# Shaping a nanobody against a PqqD family protein

An aspartate sits on the short loop between a strand and a helix of the target, a PqqD family protein from Eubacteriales. Around it, exposed hydrophobic side chains mingle with glutamates, an arginine and a lysine. All structures and binding effects here are computed predictions and may be mistaken.

Target sequence: MSDRNKKSGNYLDRIPVRAEHILWTVEESGLVTLDVENRGIFHRFAQRFFHKPKISHIHLDPMGSFVWCLIDGSRDILNLSASVKERFGEEASPLYERLSKYFQVLHSYGFISFR

Starting nanobody: QVQLVESGGGLAQAGGSLRLSCAASGRNLGNFAVAWFRQPPGKEREFVAAGILGFGSAYYADSVKGRFTISRDNAKNTVYLQMNSLKPEDTAVYYCAAGVGLIPDSEESYDYWGQGTQVTVSS

Co-folded model of the target and the binder:
């Protein structure tokens, strides 16, 4: 009983890892753009961009860009959130809701996995 | 929960202007990202513009850059899309969306959606 509740409530204990096939660039502003080839791996994007260039450019906002660069395959989301709070202060609020959503979206697109 | 209601749509001529409003109720928008998406006739919904945290930063689709401006009135808990230099290609149902996600042009970043308001631009 308690182990199942801990698992369902402990998303912040997950450790994100960037997918190896994702290329990205960091602009002078600090903004990150993910460069994703339009192949079967990213089926959801392929349906949207089937009649478009081979590479899709996915833009991260300033906070998303900061977090993306911090992903190291070692720190869990809770640890990463501490860095986000230090950098962005109140602008990060609601901190855990925003980060959990961010990683869920990245994972659904195949841009990260979890250890 | 957040409820979003769009208004300000209608008929415009090419070269004209419209201002859309997105009134939020329930939970205060606070630091939510707020975006506009649009669905042209017979096409998939597409990103238009997003405002990030007090709109110190804004992101625009290339097709609307320089013509559309997103803004916010925190006292009224309302977000606006000023649409200038309208083109027939801007004809669509426009949706307001709000969420806590950090990928401004992704629909999955937004949890709350309005019902949409029709914009029709005649040539």
């Amino acid at each position: 009983m308690s182990d199942r509740n801990k698992k369902s409530g402990n998303y912040l204990d997950r450790i994100p890892v960037r997918a190896e096939h994702i290329l990205w660039t960091v602009e002078e502003s600090g903004l990150v753009t993910l460069d994703v080839e339009n192949r079967g791996i990213f089926h959801r994007f392929a349906q949207r961009f089937f009649h478009k260039p081979k590479i899709s450019h996915i833009h991260l906002d300033p906070m998303g860009s900061f977090v993306w660069c911090l992903i190291d395959g070692s720190r869990d989301i809770l640890n990463l959130s501490a860095s986000v709070k230090e950098r962005f202060g109140e602008e990060a609020s609601p901190l855990y809701e925003r980060l959990s959503k961010y990683f869920q979206v990245l994972h659904s697109y195949g841009f990260i996995s979890f250890r | 929960q957040v409820q979003l209601v769009e208004s300000g749509g209608g008929l415009a001529q090419a070269g004209g202007s419209l201002r859309l409003s997105c009134a939020a109720s329930g939970r205060n928008l606070g630091n939510f990202a707020v975006a506009w998406f649009r669905q042209p006739p017979g096409k998939e919904r597409e990103f238009v513009a997003a405002g990030i945290l007090g709109f110190g930063s804004a992101y625009y689709a290339d097709s609307v850059k320089g013509r559309f401006t997103i803004s916010r009135d925190n006292a009224k808990n309302t977000v606006y899309l000023q649409m200038n230099s309208l083109k027939p290609e801007d004809t669509a149902v426009y949706y307001c969306a709000a969420g806590v996600g950090l990928i401004p042009d992704s629909e999955e970043s937004y949890d709350y959606w309005g019902q949409g308001t029709q914009v029709t631009v005649s040539s």

Residues are numbered sequentially along each chain, without an antibody numbering scheme. Each trial mutates the nanobody and is compared with the parent, the best design so far.

## Trial 1: N31H, L53W and D111V

Problem: The binder's Asn31 hydrogen-bonds to the target's backbone at Glu90 and Ser93, while its Leu53 packs on Glu91 and its Asp111 forms a salt bridge with Lys101. What happens with N31H, L53W and D111V together?

Solution: The combination is predicted to be very harmful, and no reliable binding pose emerges. Valine cannot form the salt bridge, but any of the three mutations could be responsible.

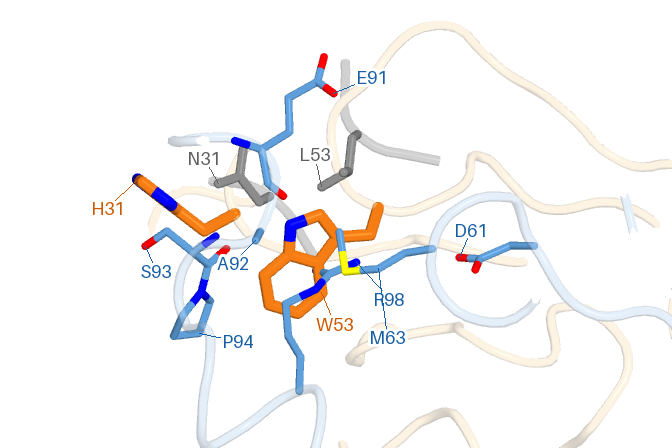
N31H and L53W are overlaid on the parent's pose near target Glu91 and Ser93, with old side chains gray, new ones orange and target residues blue. These views use one predicted model apiece and draw its polar contacts as dashes; the text counts only contacts that most of the models share.

## Trial 2: L102P

Problem: Binder Leu102, in CDR3, shares a backbone hydrogen bond with target Asp61 and packs against Asp61, Met63, Gly64 and Tyr102. How does L102P fare?

Solution: The variant is expected to be a weaker binder, and its placement is uncertain. Proline's short ring may give up packing that nothing else here replaces.

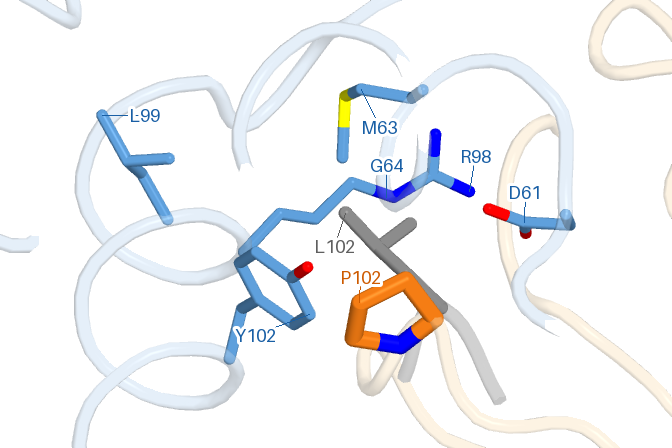
L102P is shown with target Asp61, Met63 and Tyr102.

## Trial 3: G54Y, S57T and L102P

Problem: In the binder's CDR2, Gly54 has no steady contact and Ser57 only grazes target Pro62. Leu102 still lies against target Asp61, Met63, Gly64 and Tyr102. What do G54Y, S57T and L102P do together?

Solution: They are predicted to be helpful, and all three enter the parent. Tyr54 packs on target Pro62, Met63, Phe88 and Glu91 and hydrogen-bonds to the Met63 backbone, while Thr57 makes no lasting contact. Pro102 keeps the backbone bond to Asp61 and meets target Tyr102 and Val105. Nearby, binder Ile103 shifts onto target Ile58 and Tyr109. Since proline alone fares poorly, the tyrosine is a plausible source of the gain, though this trial cannot isolate it.

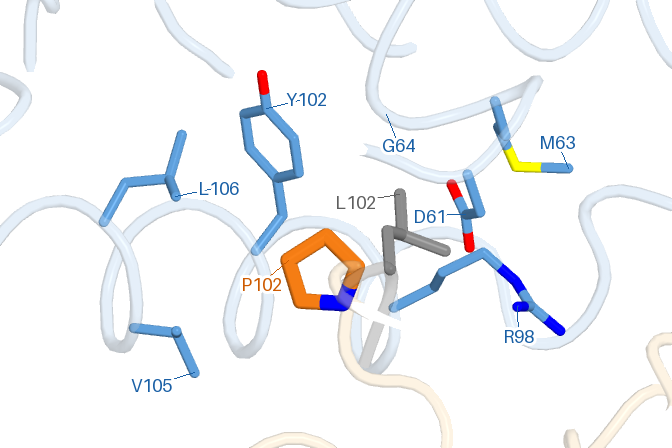
L102P is shown with target Asp61, Tyr102 and Val105.

## Trial 4: F55A

Problem: Binder Phe55 now rests on target Pro62. What follows when F55A removes its ring?

Solution: A stronger binder is expected, and Ala55 is carried forward. Alanine still packs on Pro62, so the ring appears unnecessary, although the contacts do not explain the gain.

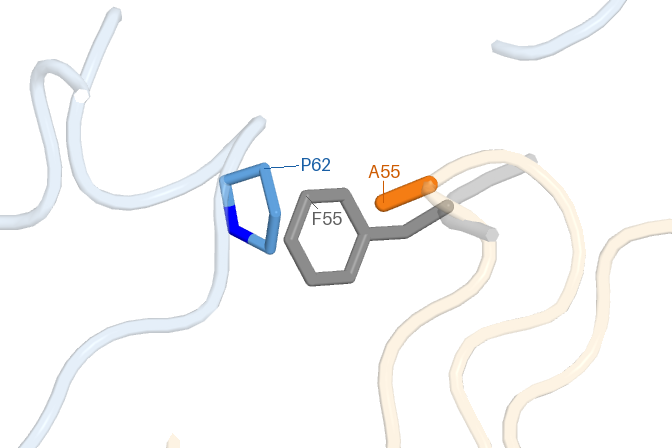
F55A is shown beside target Pro62.

## Trial 5: Y54N

Problem: Binder Tyr54 covers target Pro62, Met63, Phe88 and Glu91 and bonds to the Met63 backbone. What is the effect of Y54N?

Solution: The mutation is predicted to be harmful. Asn54 retains only the Glu91 contact, probably because a short polar side chain cannot cover the hydrophobic patch.

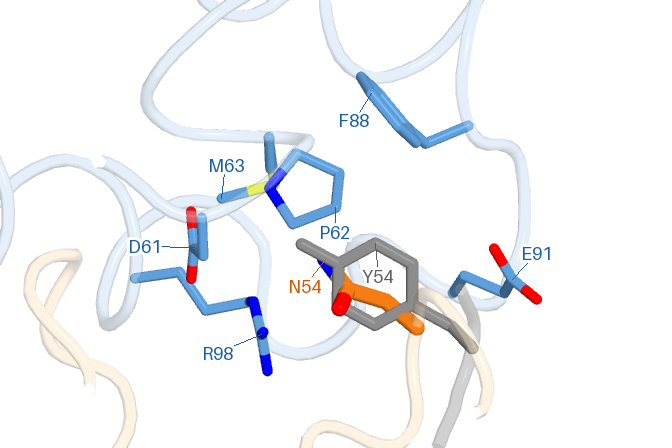
Y54N is shown with target Pro62, Met63, Phe88 and Glu91.

## Trial 6: I103R

Problem: Binder Ile103 packs between Ile58 on the target's strand and Tyr109 on a helix. How does I103R affect the design?

Solution: Expect a much weaker binder, for which no dependable pose is found. Burying a charge among these largely nonpolar neighbors is likely costly.

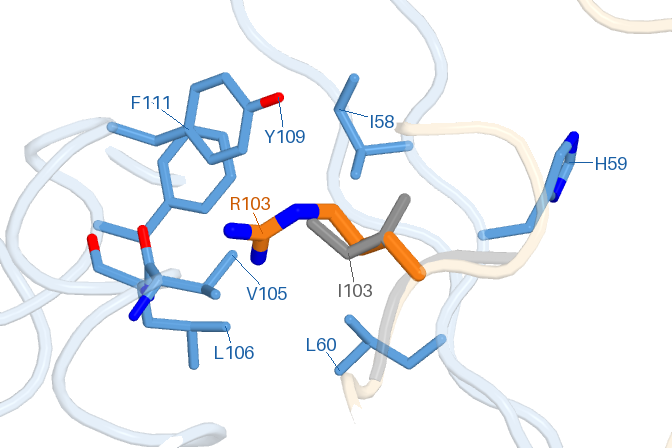
I103R is overlaid on the parent's pose near target Ile58, Leu60 and Tyr109.

## Trial 7: Y54W

Problem: Binder Tyr54 again spans target Pro62, Met63, Phe88 and Glu91. What does Y54W bring?

Solution: The swap is predicted to be harmless but no gain, so tyrosine stays. Trp54 touches only Met63 and Glu91 and lacks the hydrogen bond. Its broad aromatic face may compensate, as asparagine cannot.

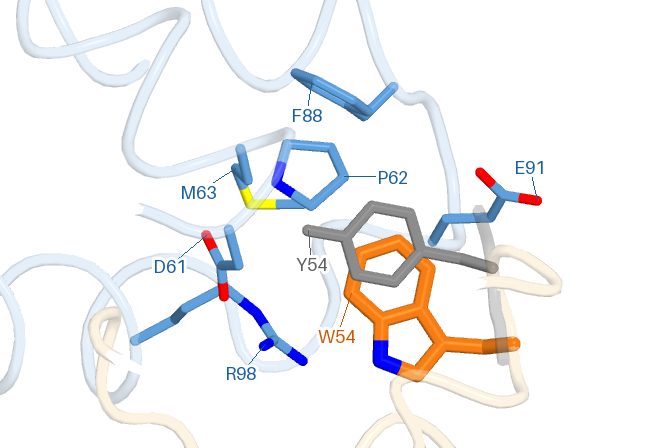
Y54W is shown with target Met63, Phe88 and Glu91.

## Trial 8: F32M

Problem: Binder Phe32, in CDR1, just brushes target Pro94. What comes of F32M?

Solution: Predicted binding is about unchanged, and the parent stands. Met32 brushes target Arg98 instead, suggesting that neither side chain contributes much to the interface.

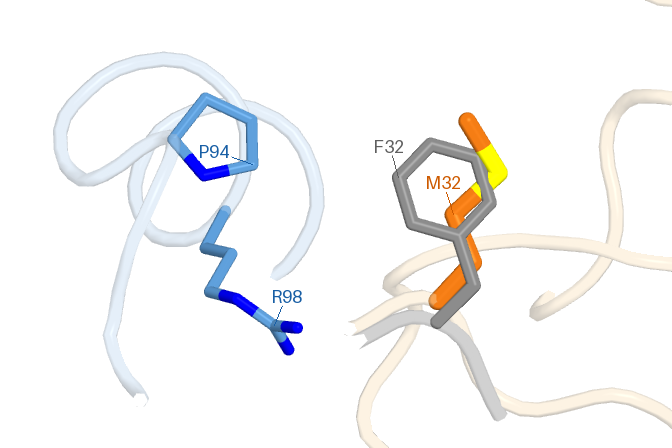
F32M is shown with target Pro94 and Arg98.

## Trial 9: N31Y, Y54R and Y59K

Problem: Binder Asn31 bonds to the target's Glu90 and Ser93 backbone and also contacts Glu91 and Arg98. Binder Tyr54 covers the Met63 patch, and binder Tyr59 skims target Leu31 and Leu60 through Pro62. How do N31Y, Y54R and Y59K fare?

Solution: This variant is expected to be a weaker binder. Tyr31 packs on Glu90 and Glu91 and keeps its backbone bond to Arg98, but the bonds to Glu90 and Ser93 disappear. Arg54 finds no steady partner, and Lys59 only grazes target His59. The losses at 31 and 54 are both plausible causes.

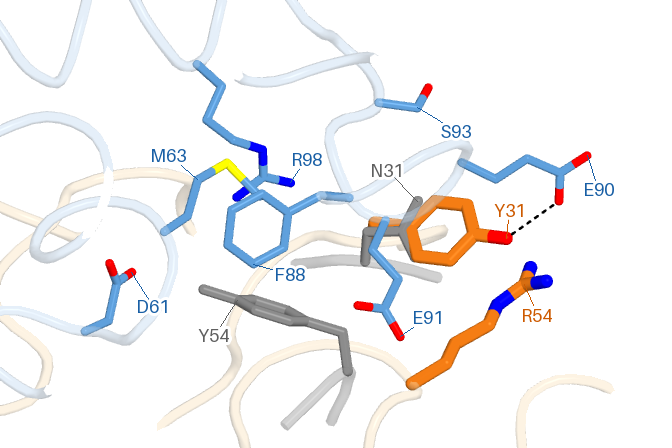
N31Y and Y54R are shown with target Met63, Glu90, Glu91 and Ser93.

## Trial 10: Y54I, E108Y and S109G

Problem: Binder Tyr54 lies on the Met63 patch. Binder Glu108 hydrogen-bonds to target Lys101 and Ser108 and packs on Tyr109, while binder Ser109 lightly touches Lys101. What do Y54I, E108Y and S109G do?

Solution: Together they are predicted to be very harmful. Ile54 packs on target Met63, Phe88, Glu91 and Arg98 but makes no hydrogen bond. Tyr108 keeps the backbone bond to Lys101 and packs on target Val105 and Tyr109, yet loses the bond to Ser108. Gly109 remains peripheral. Lost hydrogen bonds or a floppier loop could be responsible, and the trial cannot separate them.

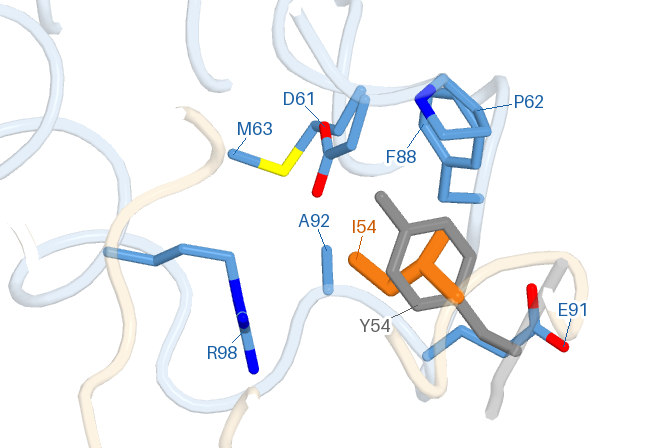
Y54I is shown with target Met63, Phe88, Glu91 and Arg98.

## Trial 11: G101R

Problem: Binder Gly101 makes only glancing contact with target Asp61 and Lys101. What happens with G101R?

Solution: A far weaker binder is expected, with no trustworthy pose. Arginine might seem a match for Asp61, but the loop may need glycine's small size or backbone freedom.

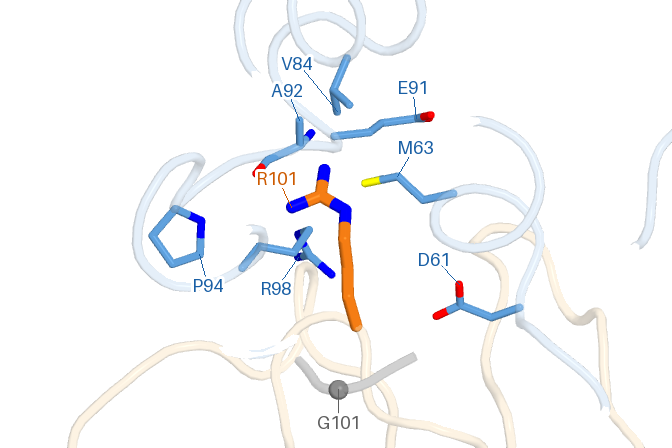
G101R is overlaid on the parent's pose near target Asp61, Glu91 and Arg98.

## Trial 12: A55S

Problem: Binder Ala55 sits against target Pro62. What does the added hydroxyl of A55S do?

Solution: It is predicted to be harmless, without improving on alanine, which stays. Ser55 keeps the Pro62 contact, so either small side chain seems to fit.

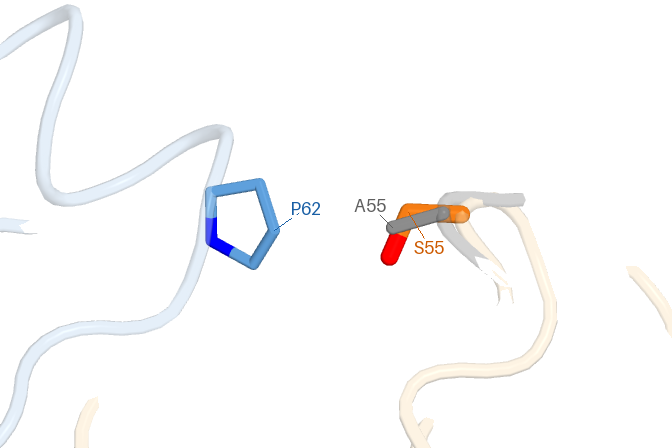
A55S is shown beside target Pro62.

## Trial 13: I103V

Problem: Binder Ile103 touches both target Ile58 and Tyr109. How does I103V, one carbon shorter, compare?

Solution: The prediction is that it is harmful. Val103 keeps Ile58 but loses Tyr109, and binder Glu108 loses its bond to target Ser108. Valine is probably too short to bridge strand and helix.

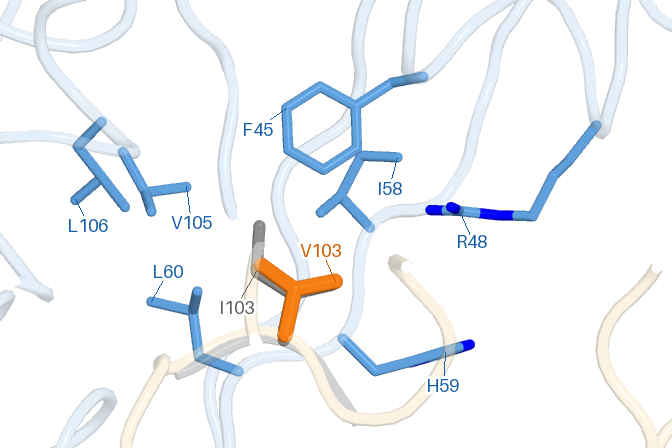
I103V is shown with target Ile58, Leu60 and Val105.

## Trial 14: I103F

Problem: Binder Ile103 still bridges target Ile58 and Tyr109. What about the larger ring of I103F?

Solution: This design is expected to be a weaker binder. Phe103 adds contacts with target Leu60, Val105, Leu106 and Phe111, while binder Glu108 trades its bond to Ser108 for one to Tyr109. More contact need not mean a better fit, and the ring may nudge the loop out of place.

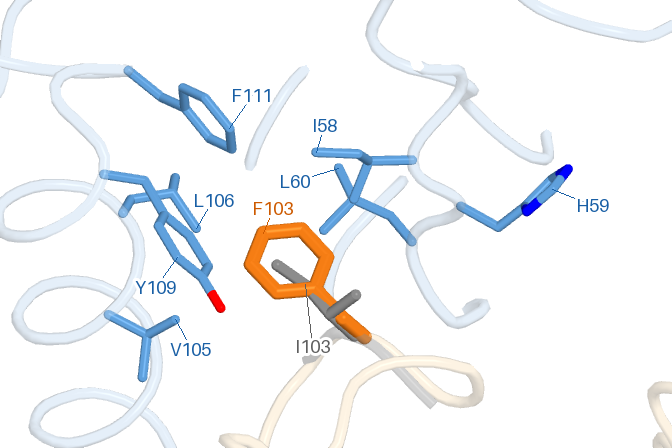
I103F is shown with target Ile58, Leu106, Tyr109 and Phe111.

## Trial 15: V100L

Problem: Binder Val100 packs on target Glu97, Arg98 and Lys101. What is the effect of V100L?

Solution: The mutation is predicted to be helpful and joins the parent. Leu100 keeps those contacts and reaches target Pro94, while binder Asp111 gains packing on Lys101. Leucine's extra length probably covers more of the proline ring and the nonpolar stems of the charged side chains.

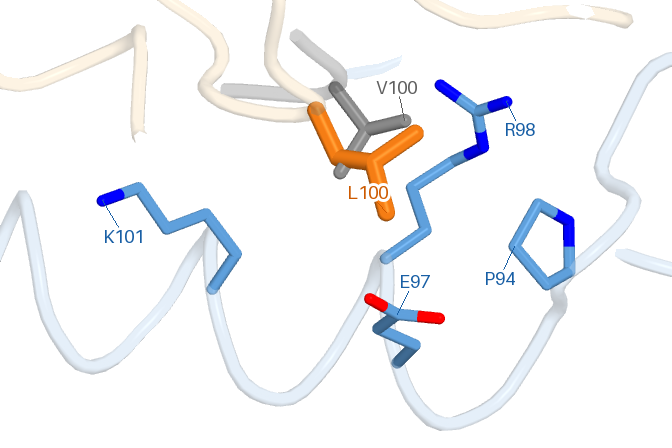
V100L is shown with target Pro94, Glu97, Arg98 and Lys101.

## Trial 16: P104W

Problem: Binder Pro104 rests against target Asp61. How does P104W fare?

Solution: A much weaker binder is expected, even though Trp104 packs on Asp61 and Pro62 and gains a backbone bond with target His59. These contacts do not explain the drop. Proline's rigidity may be what holds CDR3 in shape.

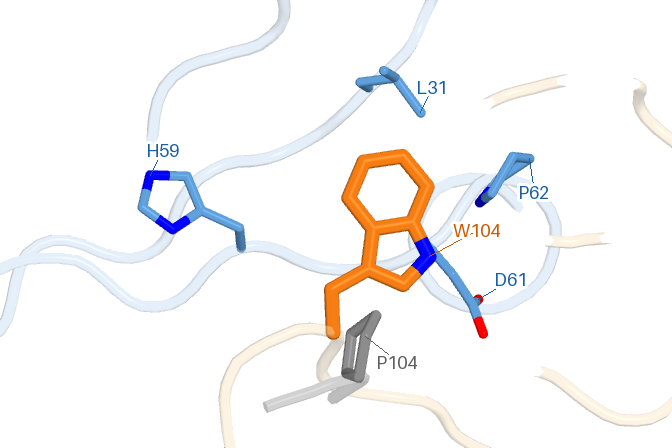
P104W is shown with target His59, Asp61 and Pro62.

## Trial 17: P102Y

Problem: Binder Pro102 bonds to the target's Asp61 backbone and packs on its Tyr102 and Val105. What does P102Y do?

Solution: It is predicted to be very harmful. The new tyrosine keeps the backbone bond and reaches target Met63, Gly64, Arg98 and Leu99. However, binder Arg27 loses its salt bridge with Glu97, and Asn31 and Leu100 lose packing on Glu91 and Lys101, respectively. The bulky ring may displace its neighbors.

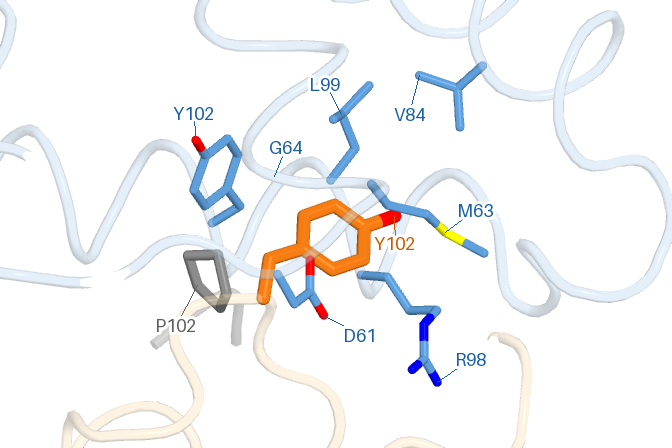
P102Y is shown with target Asp61, Met63, Arg98 and Tyr102.

## What the target wants

The best design comes from trial 15 and carries G54Y, F55A, S57T, V100L and L102P. It is expected to be a much stronger binder than the starting nanobody, and its interface is modelled with confidence.

Final sequence: QVQLVESGGGLAQAGGSLRLSCAASGRNLGNFAVAWFRQPPGKEREFVAAGILYAGTAYYADSVKGRFTISRDNAKNTVYLQMNSLKPEDTAVYYCAAGLGPIPDSEESYDYWGQGTQVTVSS

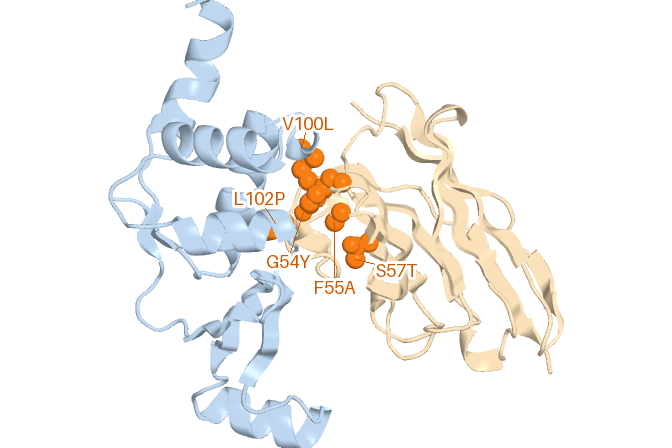
The final complex shows the target in pale blue and the binder in pale orange, with mutated side chains as orange spheres.

The predictions favor an aromatic residue at binder position 54, over the target's Met63 patch, beside a small one at 55. In CDR3, they favor leucine at 100, glycine at 101, isoleucine at 103 and proline at 104. Proline at 102 keeps the backbone bond to target Asp61, but appears in an improved design only alongside the CDR2 mutations.

Polar contacts complete the modelled interface. Binder Arg27 and Asp111 pair with target Glu97 and Lys101, and Asn31 bonds to the Glu90 and Ser93 backbone. Binder Ser106 and Glu108 bond to target Tyr109 and Ser108. These positions are not tested singly, so their individual worth is uncertain.

The predictions argue against a short polar residue at 54, charge or a change of size at 103, and bulky side chains at 101, 102 or 104, even when these add contacts.